Substitutions in a nanobody against Desulfobulbales acylphosphatase

The target is an acylphosphatase from Desulfobulbales: MSAQRMRALVHGQVQGVFFREHTRRQAHALDLRGWVRNRPDGTVETVFEGTPQSVSRMSSWLWLGSPMARVLRVETNEEVIGDLLPSGFEIRF

The starting nanobody, numbered sequentially along its chain: QVQLQESGGGLVQAGGSLRLSCAASGNTSNLNFMGWYRQAPGKEREFVAAILRDGYPIYADSVKGRFTISRDNAKNTVYLQMNSLKPEDTAVYYCASLNRNYWGQGTQVTVSS

Structure prediction before any mutation:
Amino acid sequence: MSAQRMRALVHGQVQGVFFREHTRRQAHALDLRGWVRNRPDGTVETVFEGTPQSVSRMSSWLWLGSPMARVLRVETNEEVIGDLLPSGFEIRF
Amino acid sequence: QVQLQESGGGLVQAGGSLRLSCAASGNTSNLNFMGWYRQAPGKEREFVAAILRDGYPIYADSVKGRFTISRDNAKNTVYLQMNSLKPEDTAVYYCASLNRNYWGQGTQVTVSS
Repeated sequence: MSAQRMRALVHGQVQGVFFREHTRRQAHALDLRGWVRNRPDGTVETVFEGTPQSVSRMSSWLWLGSPMARVLRVETNEEVIGDLLPSGFEIRF
Repeated sequence: QVQLQESGGGLVQAGGSLRLSCAASGNTSNLNFMGWYRQAPGKEREFVAAILRDGYPIYADSVKGRFTISRDNAKNTVYLQMNSLKPEDTAVYYCASLNRNYWGQGTQVTVSS
């Protein structure tokens, strides 16, 4: 199966609740590469790449988030794979 | 609309097991993922486990290795097998959709020492 890359923007009470750390844990469990960061507007942005099945599972997990998060909405957009991502999953600042 | 109904709660000694069931009825075509939350007296409701339509499970750290979630899509039913129960697992257990739009009535689980 070919790889798929997804960008997601997570809205709600999602910063200051260890969301990025839990996203990295989930990405490792799903064998996804990419990154996650807090945006200045209070959202969490993540790009993740892997099998379509893993991308779909991650997209679903983002609605749950970290234990203390209160996710209100998840926007997803598939991206054309261009630049290589790191082989792992990292938190960006 | 969707209705969720829990069953299987009860009283059990520490170290014991219980199996909870959550049956979904109504327009279930929109239930992509279902799960379990619990609420102990004086505490906030917390996530326990969820299962996606394709069978992929997600667990809270506090229950990993002890609880197993599964589903039977033909019956629109989700199961939570709870093994090695501890007094700290005492709570009302609620079945819910992951986006929290639909909730069951709750079932009491009491684990005595």

All structures and binding outcomes below come from computation, and none has been measured.

1. Asp54Glu changes a binder residue in CDR2 that forms a salt bridge with the target's Arg57. Grafting it onto the starting design greatly loosens the predicted grip, and the variant cannot be placed reliably on the target. Glutamate keeps the charge but is one methylene longer, so the salt bridge may depend on reach as well as charge.

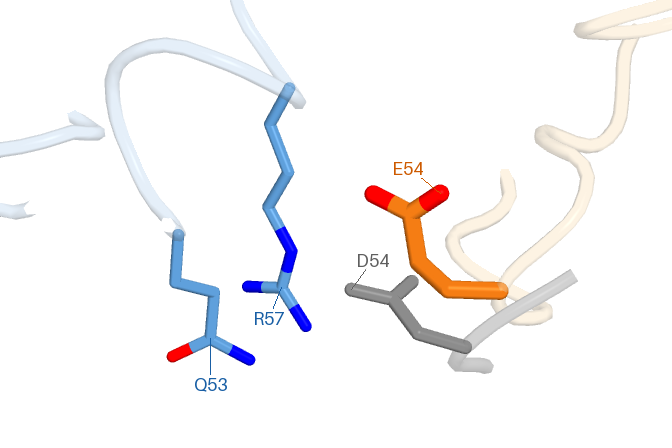
Asp54Glu near Gln53 and Arg57, with the old side chain in gray, the new one in orange and target residues in blue. The close-ups each come from a single predicted structure, whose polar contacts are dashed; the text follows the consensus of the predictions, so the two can differ.

2. Tyr56Phe removes the hydroxyl from a CDR2 tyrosine that rests against the target's Leu30 and Arg57. When you put it into the binder, predicted affinity falls sharply. Phenylalanine still touches both residues, so the contacts don't explain the loss. The hydroxyl seems to matter, though its role is unclear.

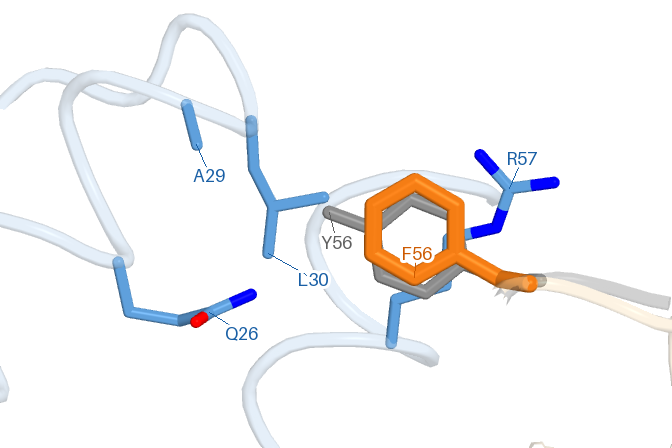
Tyr56Phe with target residues Gln26, Ala29, Leu30 and Arg57.

3. Tyr56Arg replaces the same ring, lying against the target's Leu30 and Arg57, with a flexible, positively charged chain. In terms of modelled binding, this is a long step backward from the best design so far. No dependable binding arrangement emerges. Losing the tyrosine may be enough to cause that, and a positive charge beside Arg57 could add repulsion.

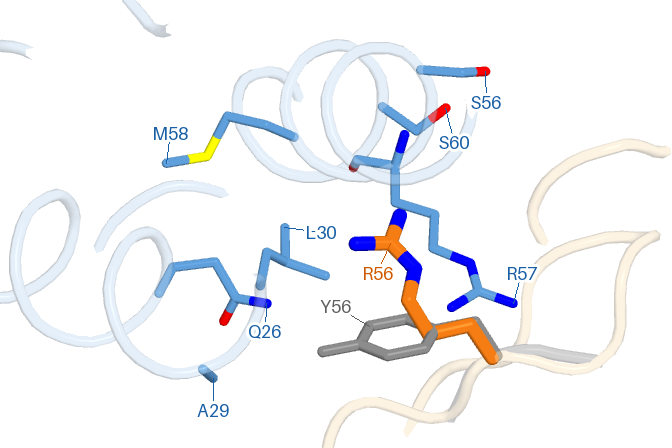
Tyr56Arg overlaid on the earlier pose, near the target's Leu30, Arg57 and their neighbors.

4. Asp54Thr puts a neutral, branched residue in place of the binder's salt-bridge partner for target Arg57. Introducing it greatly decreases computed affinity and leaves the binder's position uncertain. Threonine cannot pair with arginine through charge, which is the likely cost.

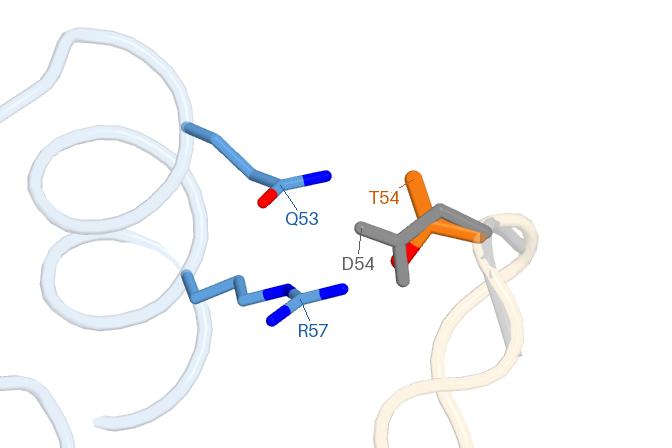
Asp54Thr set into the earlier pose beside the target's Gln53 and Arg57.

5. Asp54Asn turns the carboxylate that pairs with target Arg57 into an amide of nearly the same shape. The binder's modelled grip becomes much weaker, with no trustworthy pose. Glutamate kept the charge and asparagine keeps the shape, so together they suggest that this position needs both.

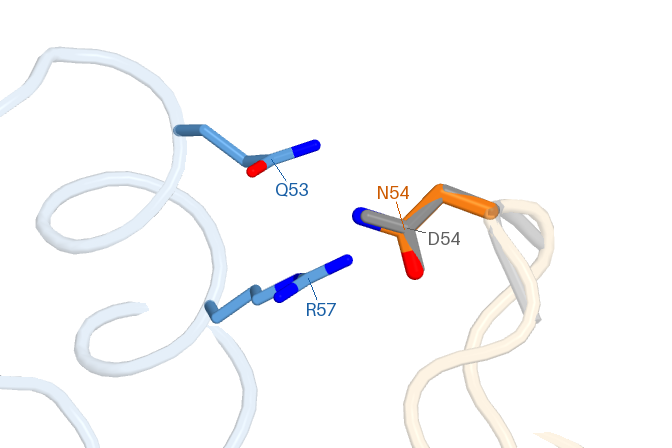
Asp54Asn superimposed on the earlier pose, with target residues Gln53 and Arg57.

6. Leu52Glu puts an acid where a CDR2 leucine nestles against the target's Arg57 and Ser60. With it in the binder, predicted affinity falls. Glu52 still touches Arg57 and gains a salt bridge to it, but the Ser60 contact disappears, and the binder's Tyr56 loses contact with target Leu30. The extra charge pair apparently does not make up for the lost packing.

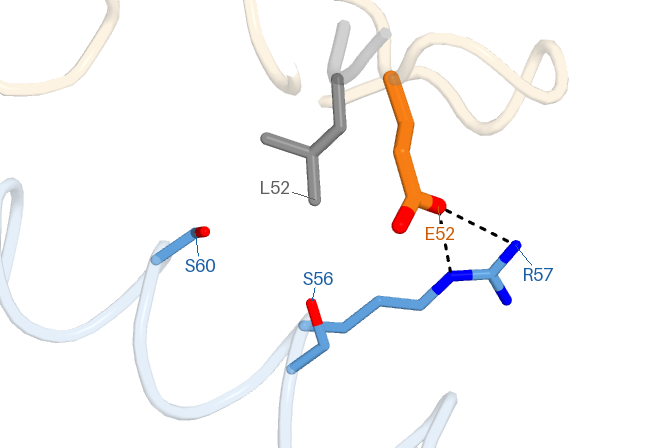
Leu52Glu with the target's Ser56, Arg57 and Ser60.

7. Tyr56Ser trades the ring that covers target Leu30 and Arg57 for a very short side chain with a hydroxyl. For predicted binding, it is a major setback relative to the best design so far. The model cannot settle on a complex. Serine probably reaches too little of the surface that tyrosine covered, and a hydroxyl alone seems insufficient.

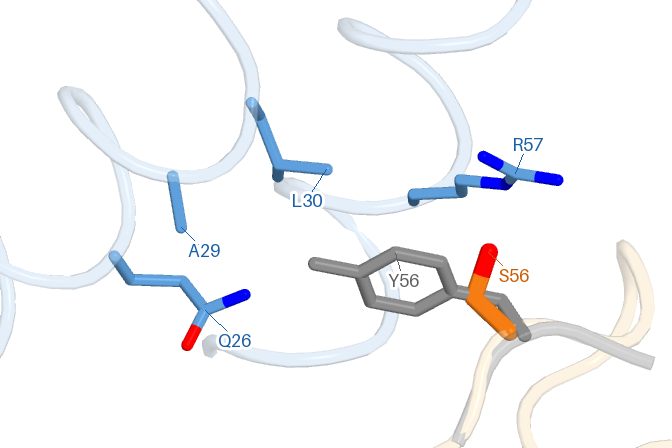
Tyr56Ser laid onto the earlier pose near target Gln26, Ala29, Leu30 and Arg57.

8. Tyr56Gln offers the tyrosine's target partners, Leu30 and Arg57, a medium-length polar chain. Introducing it decreases expected affinity by a wide margin, and the docking becomes unreliable. Glutamine can form hydrogen bonds, but it presumably cannot reproduce the tyrosine's broad, flat face and the placement of its polar tip.

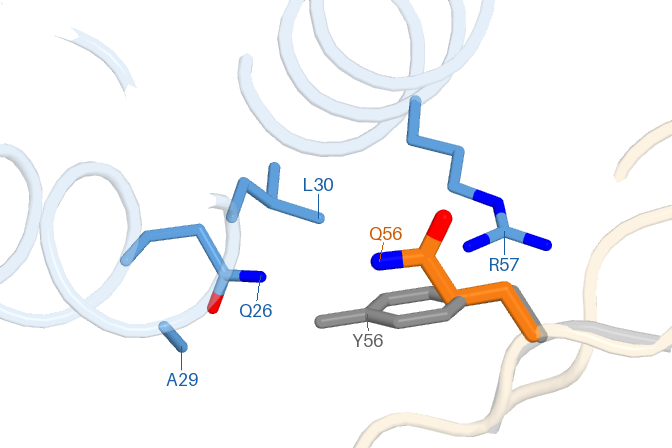
Tyr56Gln shown on the earlier pose, with the target's Gln26, Ala29, Leu30 and Arg57.

9. Phe33Ser moves to CDR1, where the binder's phenylalanine leans on target Ser60. Grafting it onto the best design so far loosens the predicted grip considerably. There is no credible pose from which to read new contacts. A plausible reading is that a small polar group is a poor replacement for nonpolar contact with this helix.

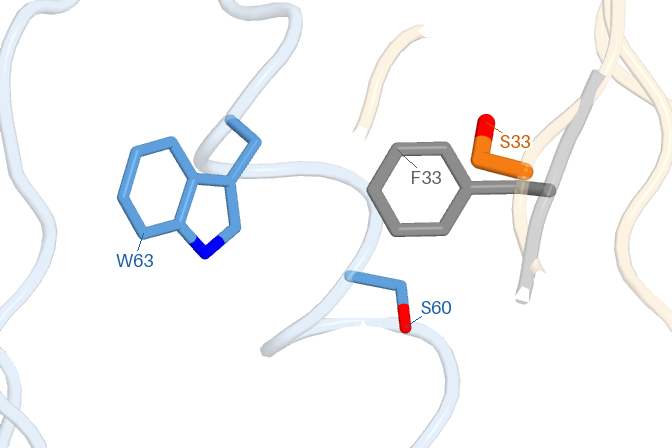
Phe33Ser overlaid on the earlier pose beside target Ser60 and Trp63.

10. Leu52Asp replaces the leucine touching target Arg57 and Ser60 with an acid of similar outline. When you put it into the binder, computed affinity drops steeply, and the binding mode is left unresolved. As with glutamate, a charge probably substitutes badly for leucine's hydrocarbon surface, even with an arginine nearby.

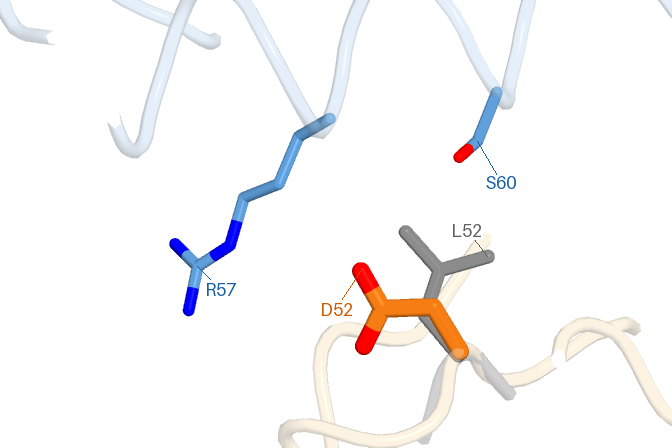
Leu52Asp placed on the earlier pose next to the target's Arg57 and Ser60.

11. Tyr56Leu presents a purely aliphatic side chain where the tyrosine meets target Leu30 and Arg57. In predicted binding, it lands far behind the best design so far, which is still the starting sequence. The complex is not modelled with confidence. Taken with the other substitutions here, this suggests that hydrophobicity is insufficient and that the ring and hydroxyl are needed together.

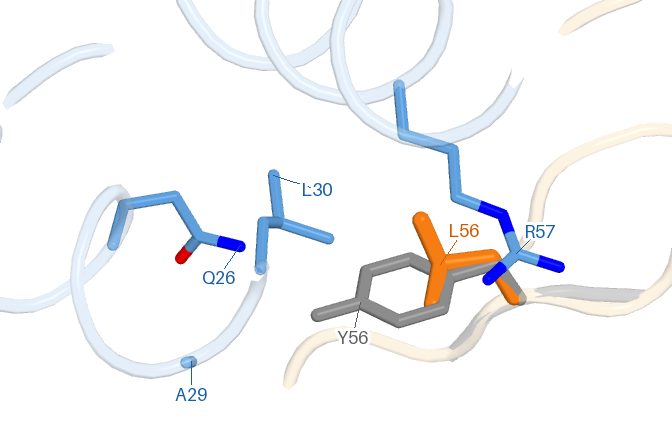
Tyr56Leu set into the earlier pose near target Gln26, Ala29, Leu30 and Arg57.

12. Leu98Ile shifts the branch point of a CDR3 side chain that sits against the target's Leu64. Introducing it increases predicted affinity, and this variant becomes the best design so far. Ile98 touches the same leucine, so the contacts alone don't account for the gain. Branching closer to the backbone may give a snugger fit or a steadier loop while keeping the contact hydrophobic.

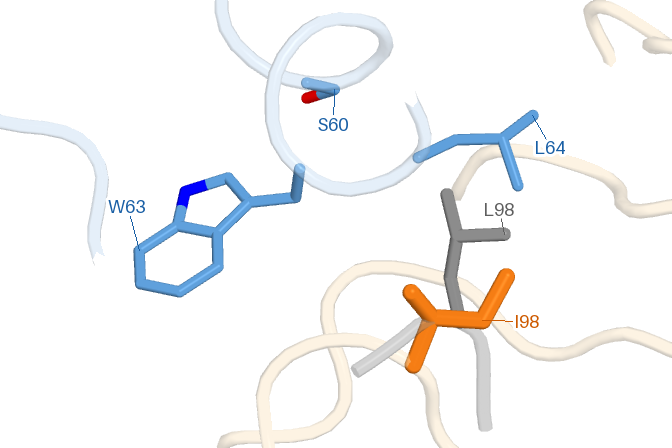
Leu98Ile with target residues Ser60, Trp63 and Leu64.

13. Phe33Val shrinks the CDR1 ring, which in the Ile98 design touches both Ser60 and Trp63 of the target. Grafting it onto that design improves the modelled grip, so Val33 is carried forward along with Ile98. Valine keeps the Ser60 contact and gives up Trp63. Given the serine result, the position seems to need nonpolar character more than bulk, and a compact side chain may let the binder seat more comfortably.

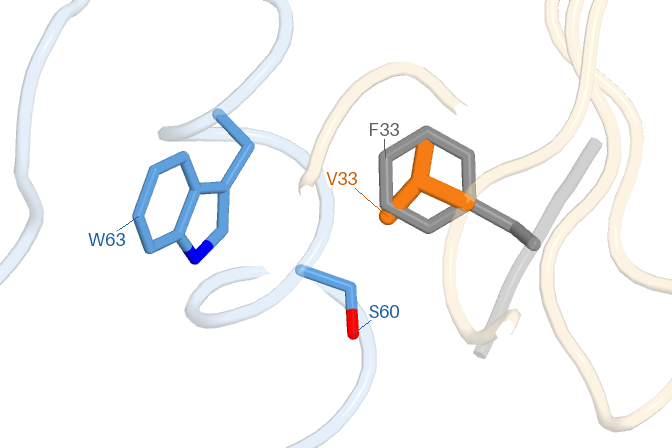
Phe33Val beside the target's Ser60 and Trp63.

14. Leu52Gln swaps the leucine against target Arg57 and Ser60 for a neutral amide. With this substitution in the best design so far, predicted affinity falls a long way, and no convincing pose is found. Glutamine is uncharged, so the trouble with the two acids probably went beyond charge to the loss of leucine's nonpolar shape.

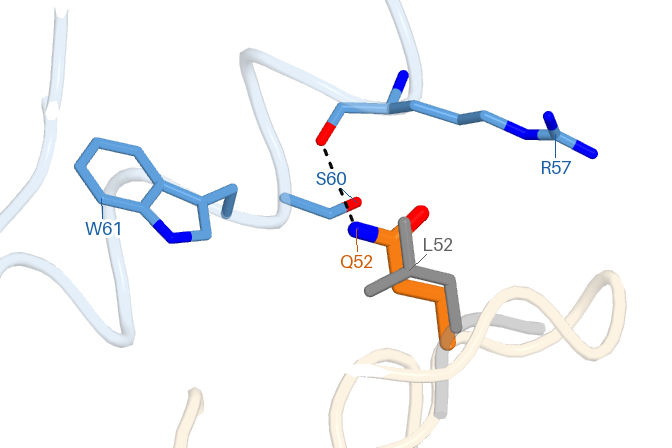
Leu52Gln with target residues Arg57, Ser60 and Trp61.

15. Ile58Val trims a methyl group from a CDR2 residue that contacts the target's Trp61 and Leu64. In terms of computed binding, it is neither a clear gain nor a clear loss, and the best design so far keeps Ile58. Valine still meets Leu64 but no longer reaches Trp61, which suggests that this particular contact with the tryptophan adds little.

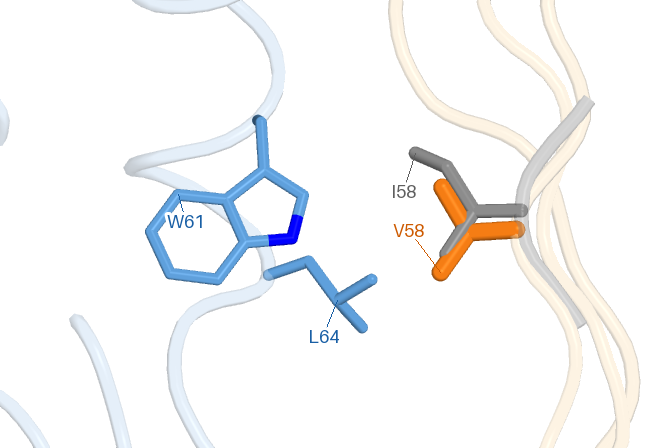
Ile58Val next to the target's Trp61 and Leu64.

16. Val33Thr exchanges a methyl for a hydroxyl on the binder residue resting against target Ser60. Introducing it greatly decreases predicted affinity, and Val33 stays. Threonine only grazes Ser60. Because it is almost the same shape as valine, polarity is the likely problem, which agrees with the serine result at this position.

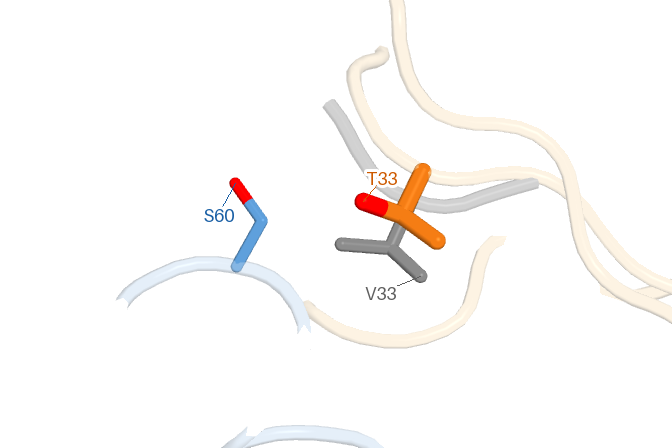
Val33Thr beside target Ser60.

17. Leu52Trp puts a large aromatic group where leucine fits against target Arg57 and Ser60. Grafting it onto the best design so far severely loosens the expected grip, and the binder has no well-defined placement. Tryptophan is largely nonpolar but probably too bulky here, so size seems to matter along with hydrophobicity.

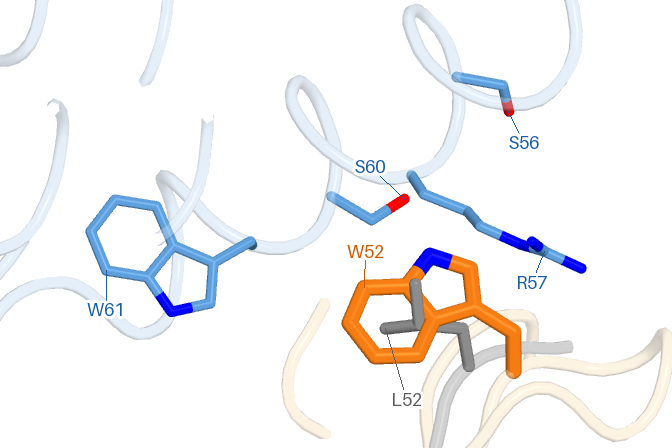
Leu52Trp with the target's Ser56, Arg57, Ser60 and Trp61.

The best design overall carries Phe33Val + Leu98Ile. It is predicted to bind far better than the starting nanobody, and its interface is modelled with confidence.

Its sequence is: QVQLQESGGGLVQAGGSLRLSCAASGNTSNLNVMGWYRQAPGKEREFVAAILRDGYPIYADSVKGRFTISRDNAKNTVYLQMNSLKPEDTAVYYCASINRNYWGQGTQVTVSS

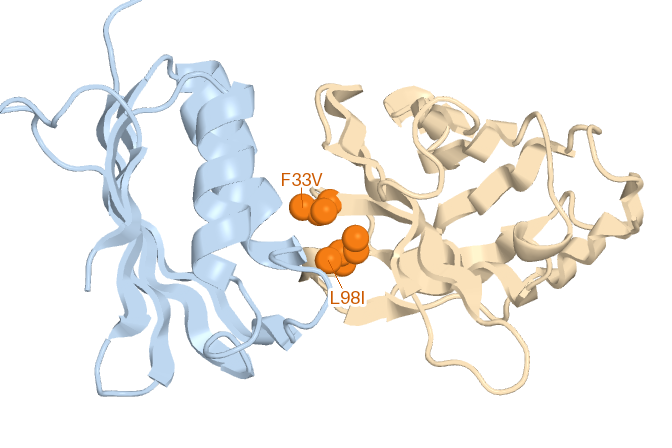
The whole final complex, with the target in pale blue, the binder in pale orange and the side chains that differ from the start as orange spheres.

On this helical face of the target, the predictions favor a closely fitted CDR2 around Arg57. The binder's Asp54 supplies a short acid for the salt bridge, Leu52 a medium-sized nonpolar chain against Arg57 and Ser60, and Tyr56 a ring with a hydroxyl against Leu30 and Arg57. Every replacement tried at these three positions lowers predicted binding, even the conservative ones.

Around the target's Ser60 and Leu64, the predictions favor compact, branched hydrocarbon side chains: valine at binder position 33, isoleucine at 98, and either isoleucine or valine at 58. The binder's Phe47 also contacts target Leu64, and its Asn99 contacts target Trp63. In the framework, the binder's Asp61 forms a salt bridge with target Arg25, while its Lys64 brings a like charge close to that arginine. These last four positions were not varied, so their preferences remain open.

The changes to avoid, going by the predictions, are small polar residues at binder position 33, polar or very bulky residues at 52, a longer or neutral side chain at 54, and loss of either the ring or the hydroxyl at 56. An extra salt bridge to target Arg57 is not favored when it costs the surrounding packing.